User: How does a nanobody grip a surface of prolines, glycines and exposed backbone, bordered by charged side chains? That is the problem at this site on TsaE, a tRNA threonylcarbamoyladenosine biosynthesis protein from Gemmatimonadota.

Target: MIRPLTQAELEAEGVALGRSLPPGTLLTFEGELGAGKTTFIKAIARGLGVAAATSPTYALVHRYRARRGPVFHLDCFRLRAPDEAADLDWEGLLGEGDAILVEWPERAGAWLPQPARRFRLHHLPDADRRGLEIV

Starting nanobody: QVQLVESGGGLVQAGGSLRLSCAASGFISRFLSMAWFRRAPGKEREFVAAIGERSGSTFYTDSVKGRFTISRDHAKNTVSLQMNSLRPEDTAVYYCATRLRGSQYDYWGQGTRVTVSA

Advisor: It has to fit the nonpolar surfaces while giving any buried polar groups partners to replace water. All structures and binding effects here are computed, and none is measured. Numbering is sequential along each chain, with no antibody scheme. Each mutant is built on and compared with the reference, the best nanobody so far.

User: What does Phe59Asn do in CDR2?

Advisor: Predicted binding is greatly reduced. The ring rests against target Pro23, Arg68, Gly97 and Asp98, whereas the asparagine mutant cannot be placed reliably. A small amide probably cannot replace that broad surface.

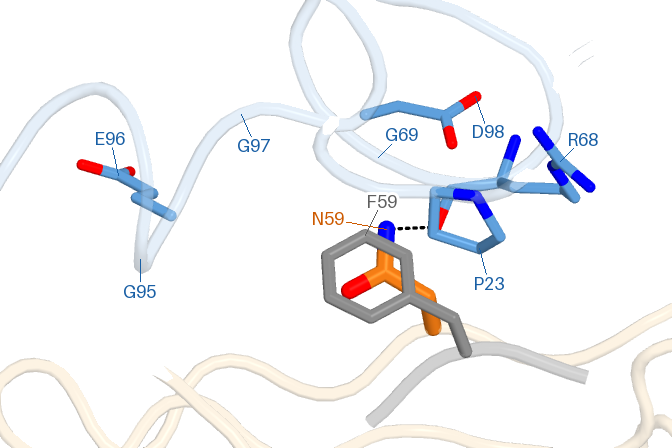
Phe59Asn, with the old side chain gray, the new one orange, and target residues including Pro23, Arg68 and Asp98 blue. The close-ups each come from a single predicted structure, whose polar contacts are dashed; the text goes by what most predictions agree on, which may be fewer bonds.

User: And Ser57Lys, in the same loop?

Advisor: Predicted binding is essentially unchanged. Lysine lies against target Glu96, which serine only grazes, but no salt bridge appears despite the opposite charges. Ser57 stays.

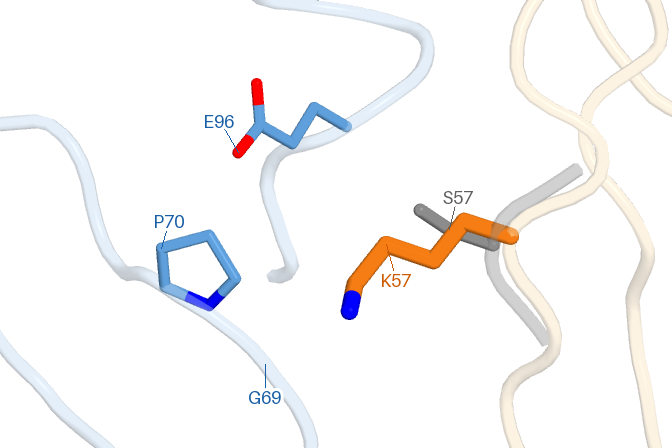
Ser57Lys beside target Gly69, Pro70 and Glu96.

User: What about Ser103Leu in CDR3?

Advisor: Computed binding goes down sharply. Serine hydrogen-bonds to the target backbone at Gly24 and Leu26 and touches Ala116. With leucine, no dependable arrangement emerges. Either added bulk or the missing hydroxyl could be responsible.

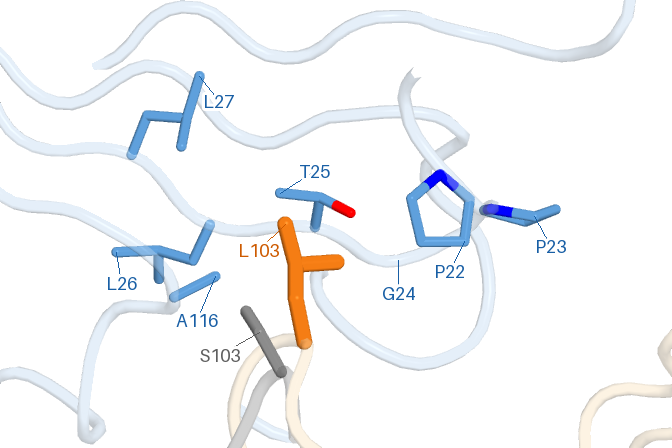
Ser103Leu laid onto the earlier design's pose, near target Gly24, Leu26 and Ala116.

User: How does Gly52Phe fare in CDR2?

Advisor: It outperforms in silico and becomes the reference. Glycine hardly reaches target Gly95, while the ring covers Pro23, Gly95 and Glu96. Burying that surface plausibly outweighs the losses elsewhere, including the salt bridge from binder Arg54 to target Asp89.

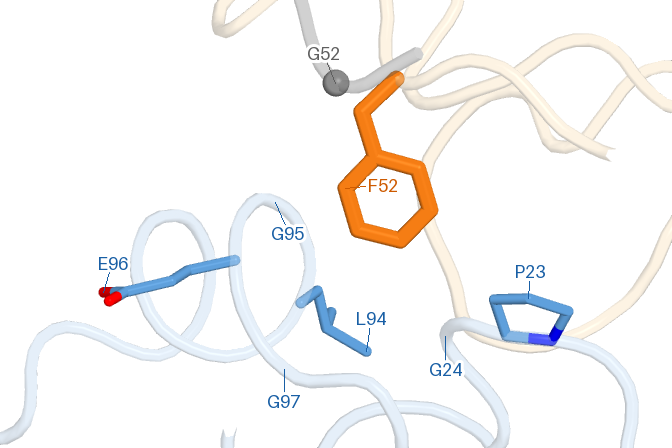
Gly52Phe with target Pro23, Gly95 and Glu96.

User: What happens with Phe59Trp?

Advisor: The predicted effect is roughly neutral, so Phe59 stays. Tryptophan keeps the contacts with target Pro23, Arg68 and Asp98 and adds Gly69. Apparently either aromatic ring covers enough.

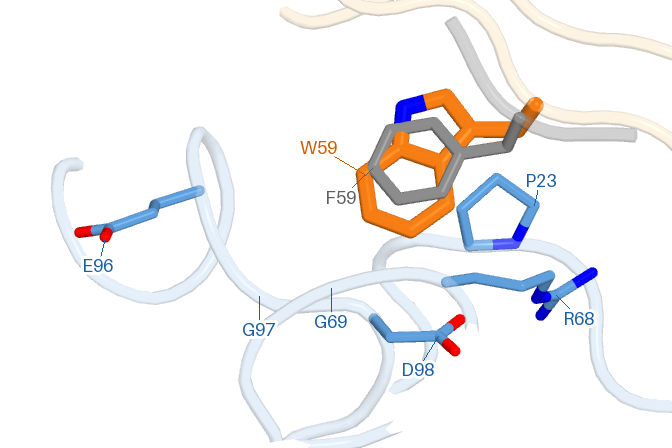
Phe59Trp with target Pro23, Arg68, Gly69 and Asp98.

User: And Ser55Asn+Thr58Leu, both in CDR2?

Advisor: Predicted binding is improved, and both edits enter the reference. Neither original residue touches the target consistently. Asn55 now brushes target Gly95 and Glu96, while Leu58 makes no lasting contact. This explains little, and neither edit can be credited alone.

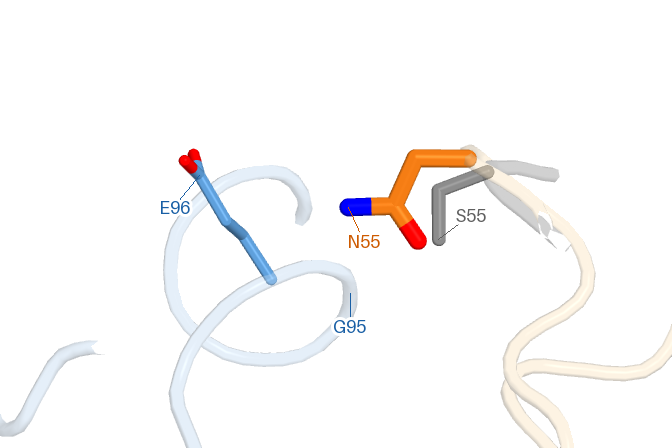
Ser55Asn near target Gly95 and Glu96.

User: What does Phe59Ala do?

Advisor: This mutant is predicted to bind far worse. Alanine retains target Arg68 but loses Pro23 and Asp98. Taken with asparagine and tryptophan, it suggests that this position needs a broad aromatic face.

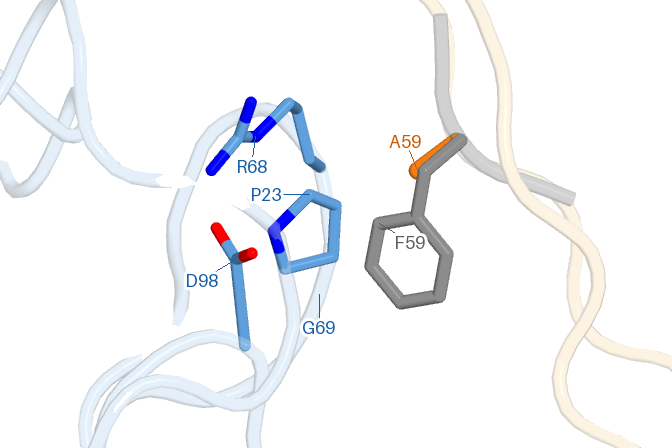
Phe59Ala with target Pro23, Arg68 and Asp98.

User: How about Ser103Gly?

Advisor: Computed binding goes up, making this the reference. Going into this edit, serine touches target Thr25 and Leu26 and hydrogen-bonds to the backbone of Gln114 and Ala116. Glycine only skims Gln114, while binder Gln104 gains a hydrogen bond to the target's Leu26 backbone. The hydroxyl looks dispensable, so leucine's problem is probably bulk. A small, flexible residue may let CDR3 settle against the target.

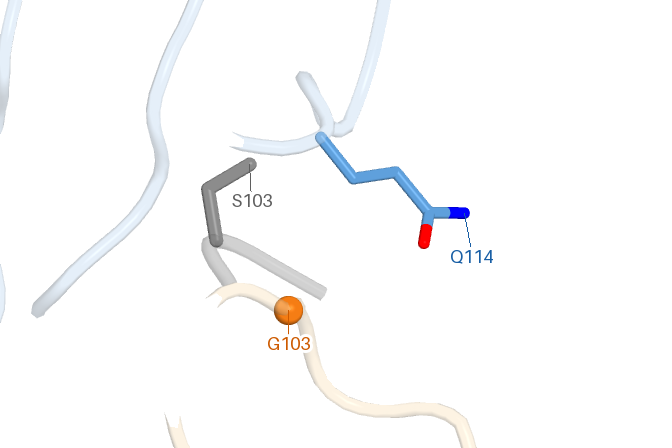
Ser103Gly near target Gln114, with the old binder laid onto the new pose.

User: What comes of Phe52Arg?

Advisor: The predicted effect is strongly negative. The ring lies across target Pro23, Gly95, Glu96 and Gly97. Arginine instead hydrogen-bonds to the backbone of Gly95 and Gly97, and binder Phe59 loses target Asp98. Those bonds seem a poor exchange for nonpolar coverage, so Phe52 stays.

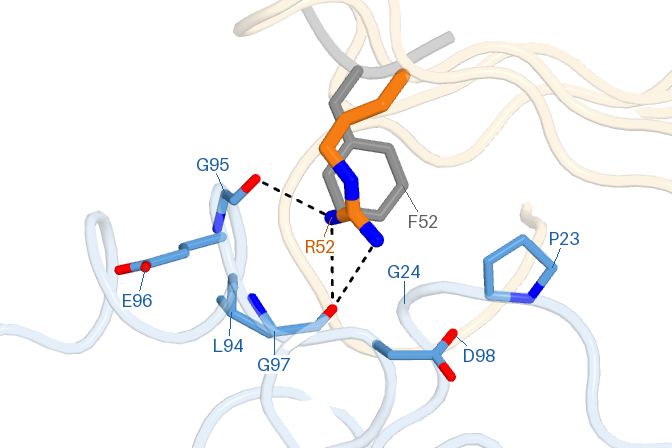
Phe52Arg with target Pro23, Gly95, Glu96 and Gly97.

User: And Tyr105Asn in CDR3?

Advisor: It underperforms badly in silico. Tyrosine leans on target Pro22 and hydrogen-bonds to the Pro23 backbone, whereas asparagine merely grazes Gln114. Binder Arg99 also loses its bond to target Leu94. Asparagine is probably too short to serve either of tyrosine's roles.

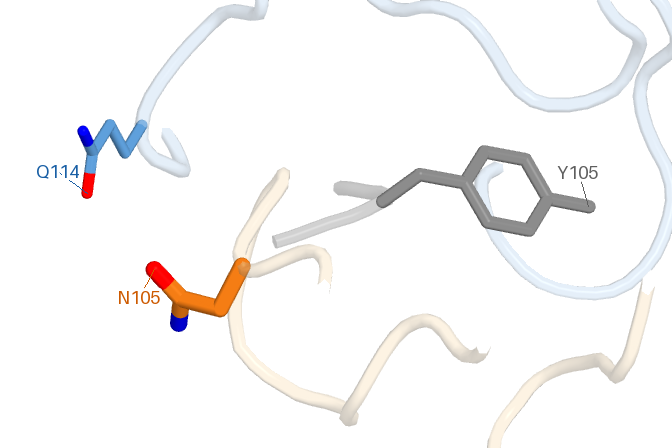
Tyr105Asn near target Gln114, with the old binder laid onto the new pose.

User: What about Arg99Asn, also in CDR3?

Advisor: Computed binding goes down steeply. Arginine lies along target Gly24 and hydrogen-bonds to the Leu94 backbone. Asparagine makes only faint contact with Pro23 and Gly24, suggesting that arginine's reach matters for linking the two stretches of target.

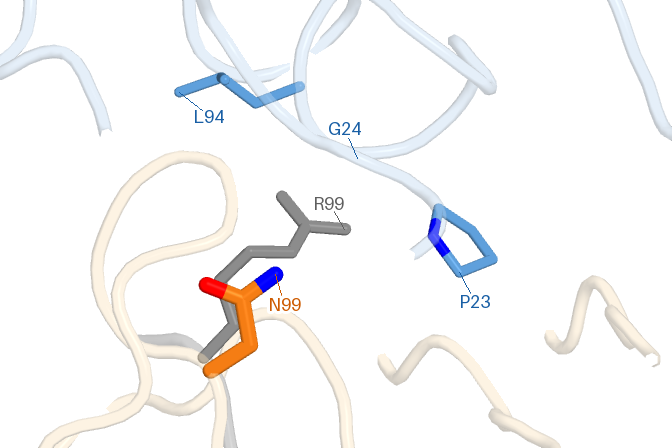
Arg99Asn with target Pro23, Gly24 and Leu94.

User: How does Phe52Arg+Gln104Met fare?

Advisor: Predicted binding is much reduced. Arg52 again trades the ring's coverage for backbone hydrogen bonds. In CDR3, Gln104 touches target Thr25 and Ala116 and bonds to the Leu26 backbone; methionine touches Gln114 and Ala116 without that bond. Phe52Arg is already costly alone, so methionine's own effect is unclear, though it brings no rescue.

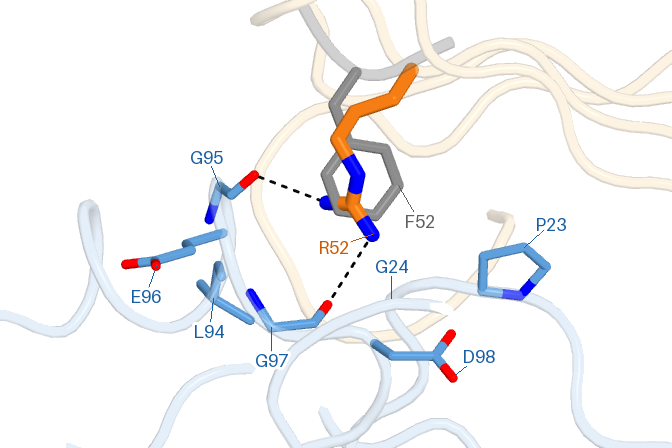
Phe52Arg in the double mutant, with target Pro23, Gly95 and Gly97.

User: And Leu32Thr+Arg99Asn?

Advisor: The pair is predicted to bind far worse, leaving the reference as it is. In CDR1, threonine sits against target Leu94, which leucine only brushes here. Asn99 bonds to the target backbone at Gly24, but arginine's bond to Leu94 is gone. Losing arginine could account for the drop, since that edit alone also fares poorly.

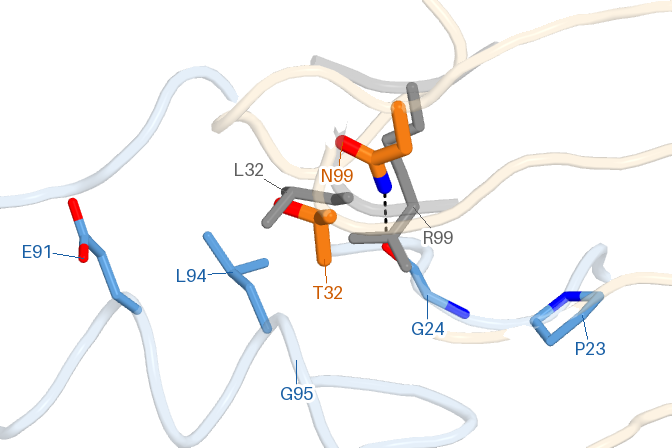
Leu32Thr+Arg99Asn with target Gly24, Glu91 and Leu94.

User: What does Ile28Thr do in CDR1?

Advisor: The predicted effect is positive, and this mutant becomes the reference. Neither side chain has a persistent target contact. Elsewhere, binder Gly103 gains backbone-to-backbone hydrogen bonds with target Leu26 and Gln114, while binder Gln104 loses its bond to Leu26. The same Gly103 bonds appear in some much poorer mutants, so the contacts do not explain the gain.

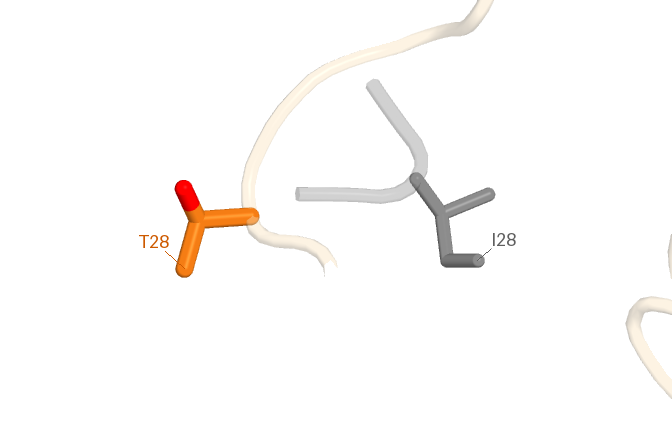
Ile28Thr, with the old binder laid onto the new pose and no target residue close enough to draw.

User: What about Leu32Lys+Phe52Tyr?

Advisor: It underperforms by a wide margin in silico. In the reference, Leu32 rests on target Leu94, and Phe52 covers target Pro23 and Gly95 through Gly97. The mutant has no trustworthy bound structure. A charge beside a hydrophobic residue or a buried hydroxyl could be costly, but their effects cannot be separated.

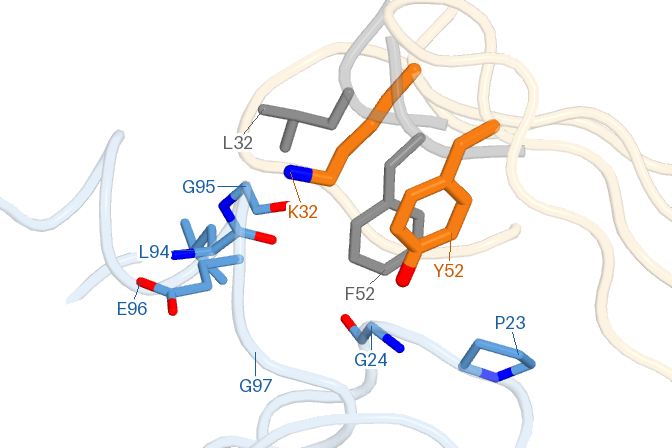
Leu32Lys+Phe52Tyr with target Pro23, Leu94, Gly95 and Glu96.

User: Which design is best overall?

Advisor: The nanobody carrying Ile28Thr+Gly52Phe+Ser55Asn+Thr58Leu+Ser103Gly is predicted to bind far better than the start, with a confidently modelled interface.

Final nanobody: QVQLVESGGGLVQAGGSLRLSCAASGFTSRFLSMAWFRRAPGKEREFVAAIFERNGSLFYTDSVKGRFTISRDHAKNTVSLQMNSLRPEDTAVYYCATRLRGGQYDYWGQGTRVTVSA

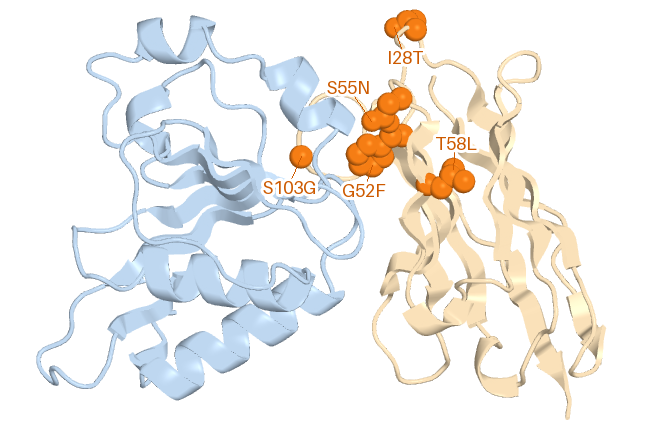
The final complex, with the target pale blue, the binder pale orange and side chains that differ from the start as orange spheres.

User: What does this target want from a binder?

Advisor: The predictions favor aromatic faces around target Pro22 and Pro23: phenylalanine at binder position 52, phenylalanine or tryptophan at 59, and tyrosine at 105. They also favor arginine at 99, long enough to reach the target's Leu94 backbone, and glycine at 103, where the two backbones meet. In the framework, Phe37 and Phe47 add contacts with the prolines and Asp62 forms a salt bridge with target Arg67, though no edit tests them.

The predictions argue against small side chains at binder position 59, asparagine at 99 or 105, bulk at 103, arginine at 52, and the pairing Leu32Lys+Phe52Tyr. Thr28 and the Asn55 and Leu58 pair are worth keeping for their computed gains, although their contacts leave the reason open.